Q: The target is a lipoyl-binding domain-containing protein from Roseobacteraceae.

Target sequence: MQTKRSQKAGGFTAMKEHVYITGTGERVRERGGLVEVGLSPEAQVALGDLLHFQSLKVGDRVKEGDRLFVVEGNLTAAEFYSPVDGYIDSVTGDPKISDWLVTLKPREM

Starting minibinder: MRPRLRIYEVEEDDDTVTYVVDVGPNYILIFRVRRGDGPTDLYLKRRDHDFFQRFRFRNLEQAIEVAYRLAEFLQ

Folding the sequences together gives this model.
């Protein structure tokens, strides 16, 4: 019986920068005890130019799999989900030029 | 030149038509087309993997345009 998804969203390798793509198209970078979330290359191709970005607010709590933000591009729209349990640490002020849209503080296990 | 999209499977019921299209050896595109004014969904799925992402469109023509862009990117 398989008990794991493809790559472990939200897993930390100790003290090393790790970038991966989740099963739902989030690009994730784990560093400095934080989890930064952006768009996979595939999602960027599909969305085109960003028109609208709506996210949860700083301080909001999330569980792995909760909707984190929605992006509307000139071509299509998509929802993106949290790779970890935790809370929103920061949200980009410039979604059109930022590589990382939302930063999460993971919950200690 | 745009890559050719080949349909391998078509499913149909009263409210929707589903098309399945291979993109190279590793990806499948799935269109879910609703009758009437409903949205069209395009799913990008990686074979033998749990990757599965939905993109939502007003209509099929826009979804097809994005499917071509994804196919070109992923080949």
């Amino acid at each position: 019986m398989q008990t794991k998804r493809s790559q472990k969203a939200g897993g930390f390798t100790a003290m090393k920068e790790h970038v991966y793509i989740t099963g739902t198209g989030e690009r994730v970078r784990e560093r400095g005890g934080l989890v930064e979330v952006g768009l996979s290359p595939e999602a960027q191709v599909a969305l085109g130019d960003l028109l609208h970005f709506q996210s949860l607010k700083v301080g909001d709590r999330v569980k792995e799999g909760d909707r984190l933000f929605v992006v509307e591009g000139n071509l299509t729209a998509a929802e993106f989900y949290s790779p970890v349990d935790g809370y929103i640490d920061s949200v980009t002020g410039d979604p059109k030029i930022s590589d990382w849209l939302v930063t999460l503080k993971p919950r200690e296990m | 030149m745009r890559p050719r999209l080949r349909i391998y499977e078509v499913e149909e019921d009263d409210d929707t038509v589903t098309y399945v299209v291979d993109v190279g050896p590793n990806y499948i595109l799935i269109f879910r087309v609703r009758r009437g004014d409903g949205p069209t969904d395009l799913y990008l799925k990686r074979r033998d993997h749990d990757f599965f992402q939905r993109f939502r469109f007003r209509n099929l023509e826009q979804a097809i345009e994005v499917a071509y862009r994804l196919a070109e990117f992923l080949q």

All structures and binding outcomes here are predictions from a modelled interface, not measurements.

How does the binder mutation R56->Q change binding?

A: It leaves predicted binding about as is, so the start remains the running best. This strand 5 position hydrogen-bonds to target T76 and A77 through its backbone, which glutamine preserves.

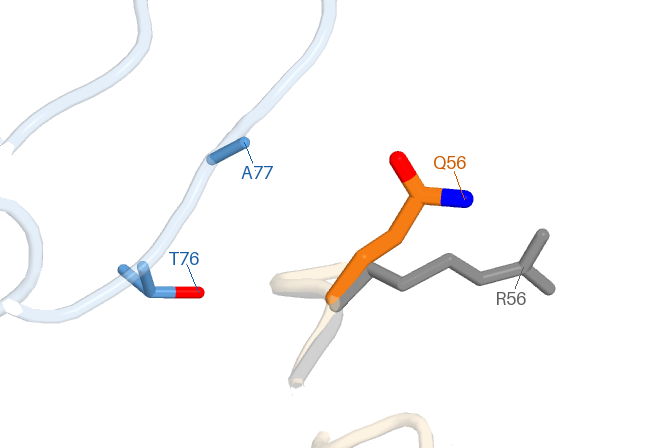
R56->Q beside target T76 and A77, with the old side chain gray, the new one orange and target residues blue. In every panel, a dashed line is a polar contact in that particular model; the description keeps to bonds found in a majority of the models.

Q: Is binding tighter, looser or the same with V66->L?

A: Far looser, by prediction. V66, on the binder's helix, rests against target A46 and L75, while the leucine variant has no reliable placement. The space may be too snug for a larger residue.

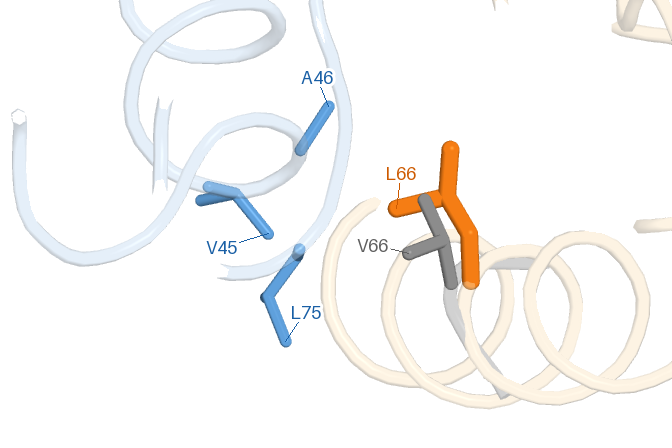
V66->L beside target V45, A46 and L75.

Q: Would the F73->L variant lose grip?

A: No, its modelled grip stays about the same. This helix position keeps target P41 and E42 but loses V45. Other contacts shift: binder R46 gains a hydrogen bond to target I21, while backbone bonds to target G23 and A77 disappear. The running best keeps F73.

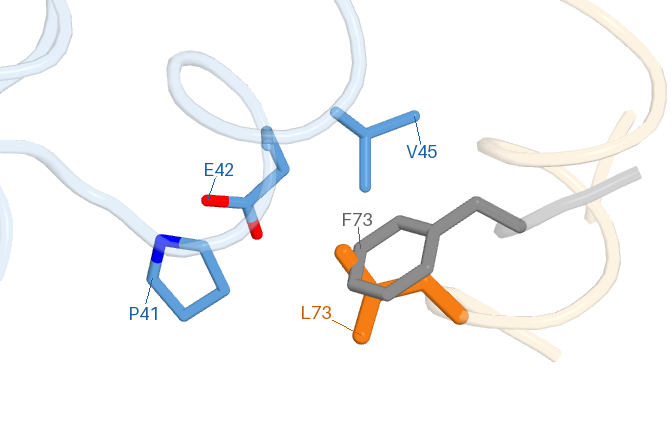
F73->L beside target P41, E42 and V45.

Q: What do L44->V and L70->H together do to the complex's strength?

A: They are predicted to weaken it greatly, leaving no dependable pose. Binder L44, on strand 4, touches target E42, and helix residue L70 covers target E42, V45 and A46. Either mutation could spoil that packing.

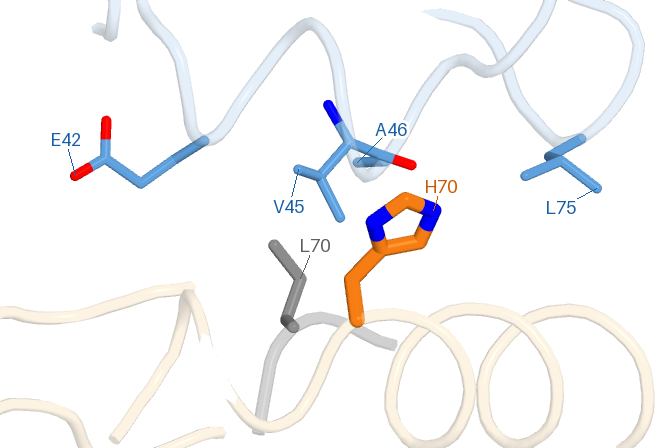
L70->H, overlaid on the earlier pose, beside target E42, V45, A46 and L75.

Q: Briefly, how does V66->P change binding?

A: It sharply erodes predicted binding. Valine's fit against target A46 and L75 gives way to an uncertain pose. Proline lacks a backbone amide hydrogen and probably distorts the helix.

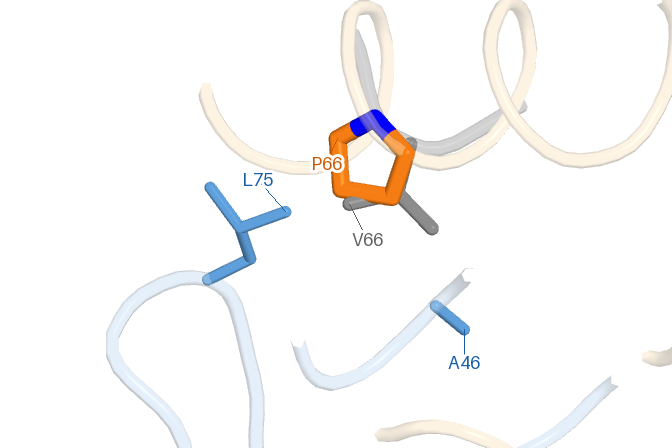
V66->P beside target A46 and L75.

Q: What is the verdict on H49->V with F73->K?

A: Much looser in the model, with no settled docking. Binder loop residue H49 has no steady target contact, whereas F73 covers target P41, E42 and V45. A charge may suit that largely nonpolar patch poorly, but neither mutation is isolated.

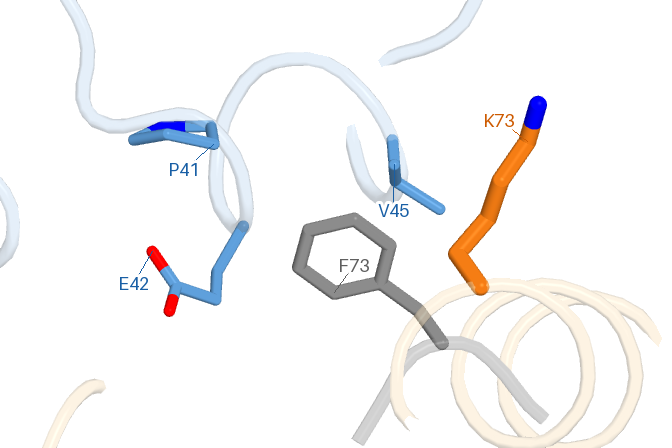
F73->K beside target P41, E42 and V45.

Q: Would V20->I cost the binder any grip?

A: No, its expected grip is about the same. Neither residue at this strand 2 position steadily contacts the target, and V20 stays.

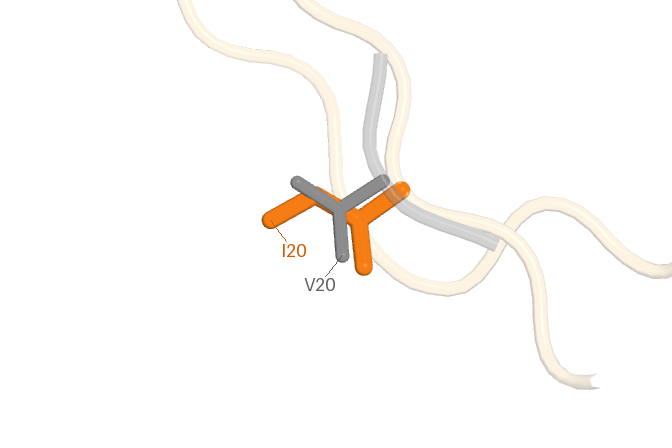
V20->I, with no target residue near enough to draw.

Q: What does L44->N with R69->A do to the complex?

A: It weakens it severely in the prediction, and no clear pose emerges. Binder L44 meets target E42, and helix residue R69 lies against target L75, presumably using its long aliphatic stem. Losing either contact could be responsible.

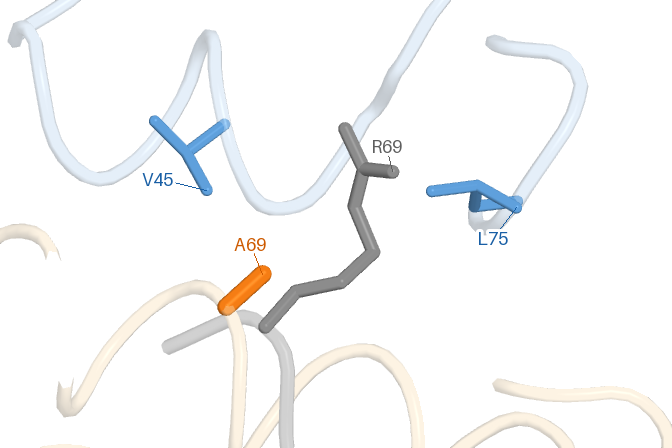
R69->A beside target V45 and L75.

Q: How does Q53->E affect binding?

A: It badly erodes computed binding, leaving the placement uncertain. On binder strand 5, Q53 touches target T24 and hydrogen-bonds to its backbone. Glutamate cannot donate a hydrogen bond and adds a charge that may be costly to bury here.

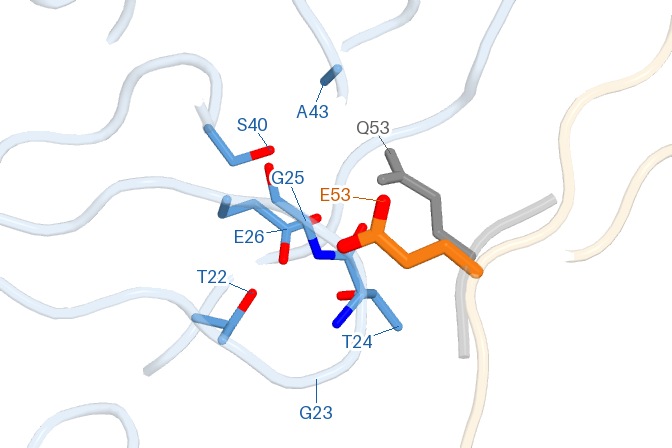
Q53->E, overlaid on the earlier pose, beside target G23, T24, G25 and E26.

Q: Tighter, looser or the same for R54->D?

A: Far looser, the model suggests, with no trustworthy pose. R54, on strand 5, only grazes target A77, A78 and E79, so lost packing explains little. Aspartate may be repelled by target E79, or suit the strand poorly.

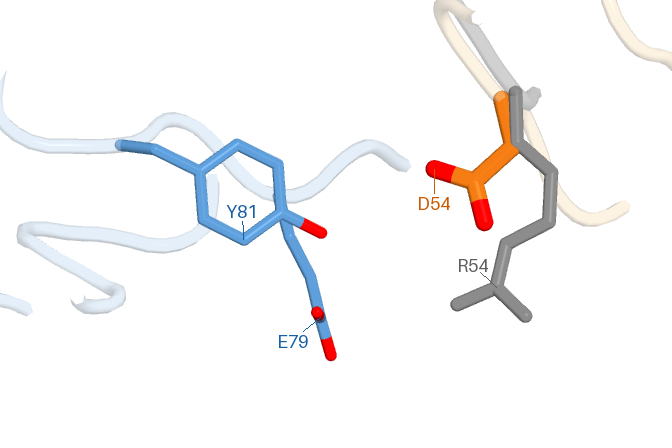
R54->D beside target E79 and Y81.

Q: Would a variant with R69->P and L70->E lose grip?

A: Yes, its predicted grip loosens drastically, and its position is unresolved. The original helix residues together cover target L75, E42, V45 and A46. Proline may break the helix, while glutamate may repel target E42.

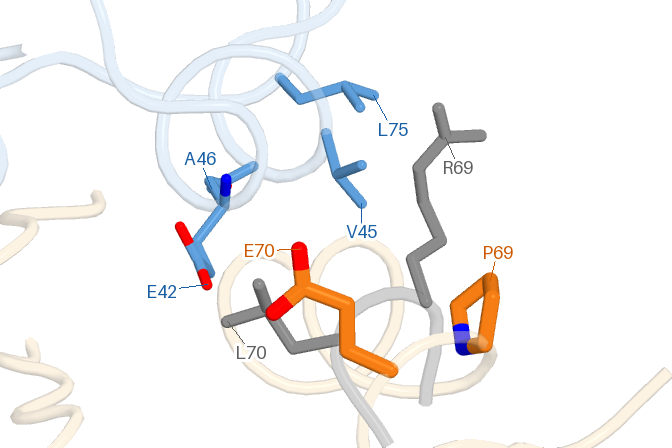
R69->P and L70->E, overlaid on the earlier pose, beside target E42, V45, A46 and L75.

Q: What do L70->Q and L74->F do to the complex's strength?

A: They greatly weaken the modelled complex, which has no convincing arrangement. Both helix leucines touch target E42, and L70 also meets target V45 and A46. Added polarity at one position or bulk at the other could be the cause.

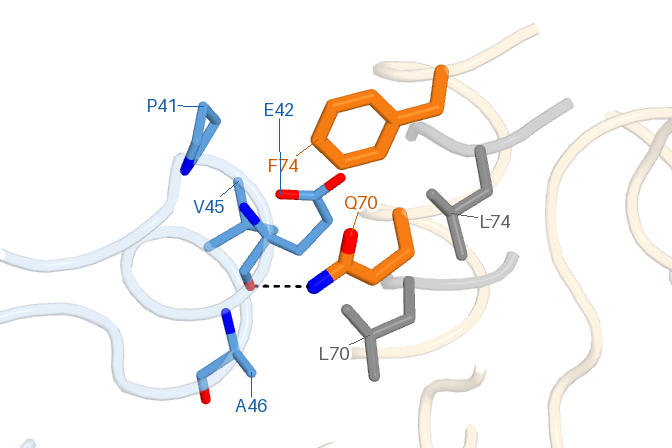
L70->Q and L74->F beside target P41, E42, V45 and A46.

Q: How does L44->R change binding?

A: It strongly erodes predicted binding. Leucine lies against target E42, so arginine might seem to offer a salt bridge, yet no reliable pose forms. The site probably needs a compact nonpolar residue.

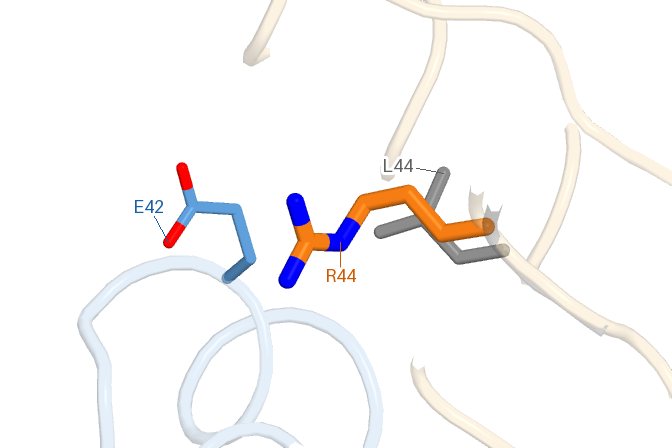
L44->R beside target E42.

Q: What is the verdict on Q53->N plus F73->I?

A: Much looser by computation, with the docking in doubt. Asparagine may fall short of the target T24 backbone that glutamine reaches, and beta-branched isoleucine may fit poorly against target P41 and E42. Their effects cannot be separated.

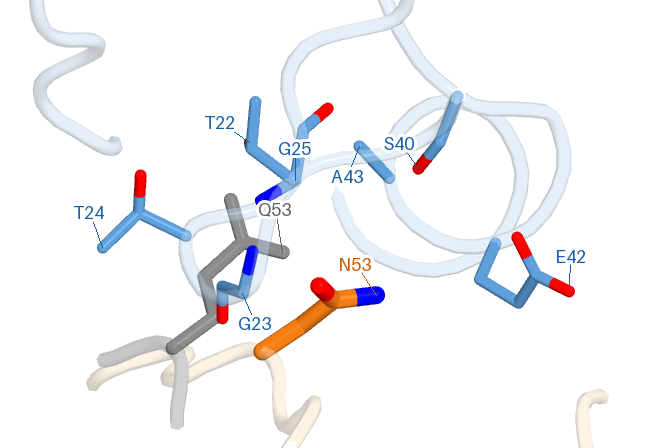
Q53->N beside target G23, T24, G25 and E42.

Q: Would F55->I loosen the binder's hold?

A: Yes, the expected hold is far looser, with no definite pose. From strand 5, F55 spans target A43, A46, T76 and A78. These small residues seem to leave a hollow that a ring fills better than isoleucine. The start is still the running best.

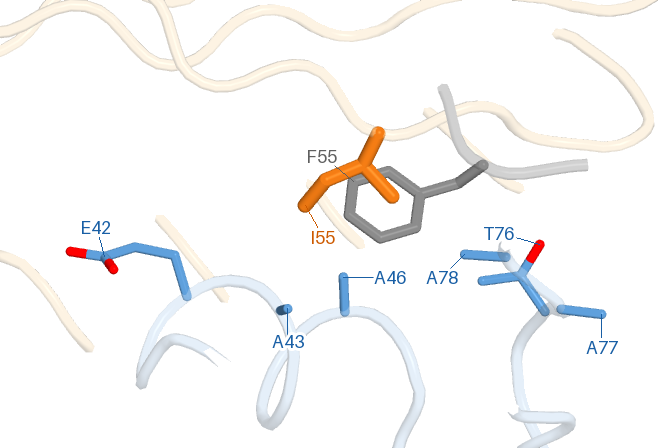
F55->I beside target A43, A46, T76 and A78.

Q: What does F52->A with Q53->M do to the complex?

A: It is predicted to strengthen it, and this becomes the running best. The backbone hydrogen bond to target G23 passes from binder loop position 52 to M53, leaving A52 in faint contact. Methionine gives up glutamine's bond to target T24 but lies across T24, G25 and E42, and binder Y27 gains a hydrogen bond to target E42. Broader packing may help, though neither mutation can take sole credit.

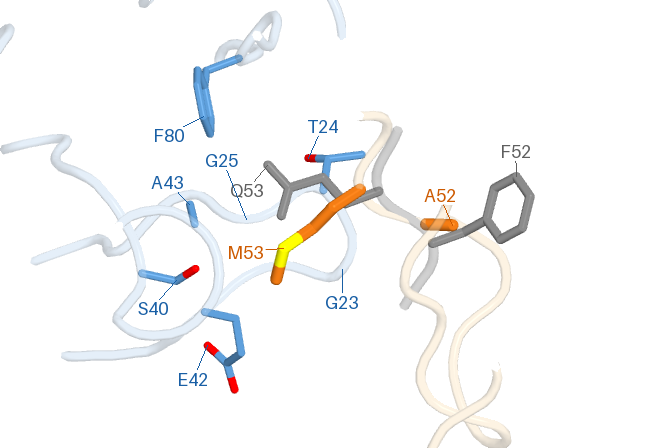
F52->A and Q53->M beside target G23, T24, G25 and E42.

Q: How does adding F51->S change binding?

A: It boosts predicted binding and is carried forward. In the running best, this loop phenylalanine only brushes target G23 and T24. Serine does likewise, so the contacts do not explain the gain.

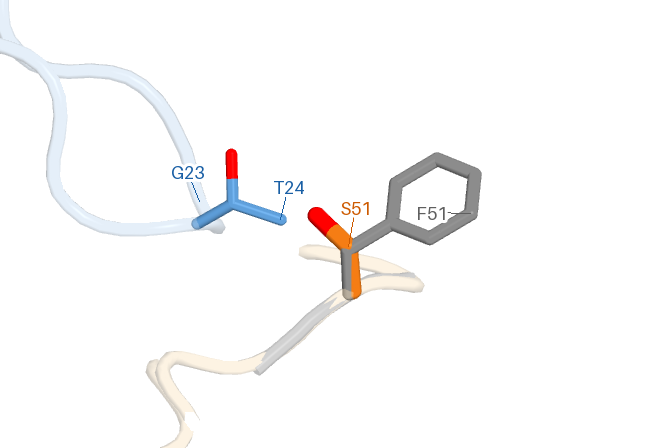
F51->S beside target G23 and T24.

Q: Tighter, looser or the same with L70->D?

A: Far looser in the model, without a credible pose, so L70 stays. Aspartate probably sacrifices nonpolar contact with target V45 and A46 while placing a negative charge beside target E42.

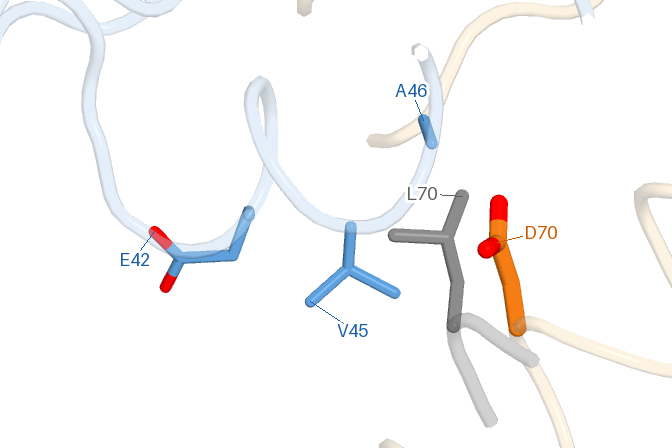
L70->D beside target E42, V45 and A46.

Q: Would the F57->A variant lose grip?

A: No, its predicted grip tightens, making it the running best. On strand 5, F57 leans on target T76, whereas alanine only skims target L75 and T76. Binder F55 now reaches target L47, and binder Y27 settles against target E42. Binder R56 and R69 lose hydrogen bonds to target T76 and V45 respectively, and binder L70 leaves target E42. Removing the ring may let the interface reseat.

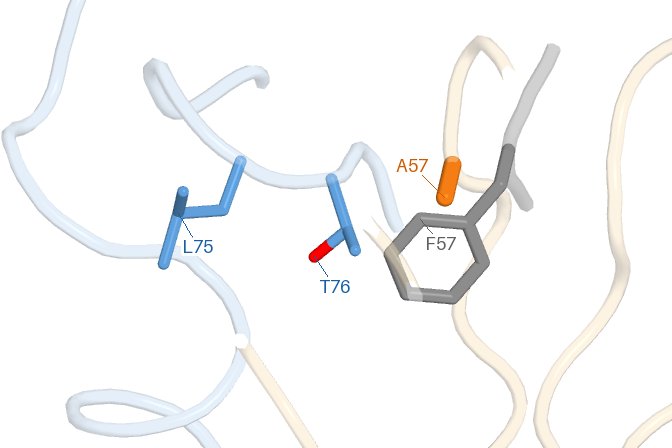
F57->A beside target L75 and T76.

Q: Which design is best overall?

A: The one carrying F51->S, F52->A, Q53->M and F57->A. It is predicted to bind far better than the start, with a confidently modelled interface.

Its sequence: MRPRLRIYEVEEDDDTVTYVVDVGPNYILIFRVRRGDGPTDLYLKRRDHDSAMRFRARNLEQAIEVAYRLAEFLQ

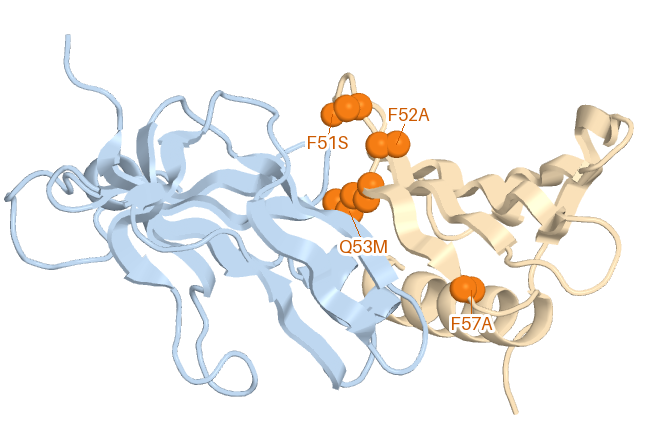
The whole final complex, with the target pale blue, the binder pale orange and side chains that differ from the start as orange spheres.

Q: What does this target want from a binder?

A: The predictions favor a binder strand that makes backbone hydrogen bonds to target G23 and A77, from positions 53 and 56. Its side chains do best with an aromatic F55 among target A43, A46, L47, T76 and A78, a flexible M53 paired with a small A52, and small residues at 51 and 57.

On the binder helix, they favor a compact V66 against target A46 and L75, a nonpolar L70 against target V45, and phenylalanine or leucine at 73 over target P41. Binder R69 covers target L75, while binder L44 and Y27 meet target E42 through packing and a hydrogen bond.

They disfavor acidic residues at binder positions 53, 54 and 70, arginine at 44, leucine or proline at 66, and trading the ring at 55 for isoleucine.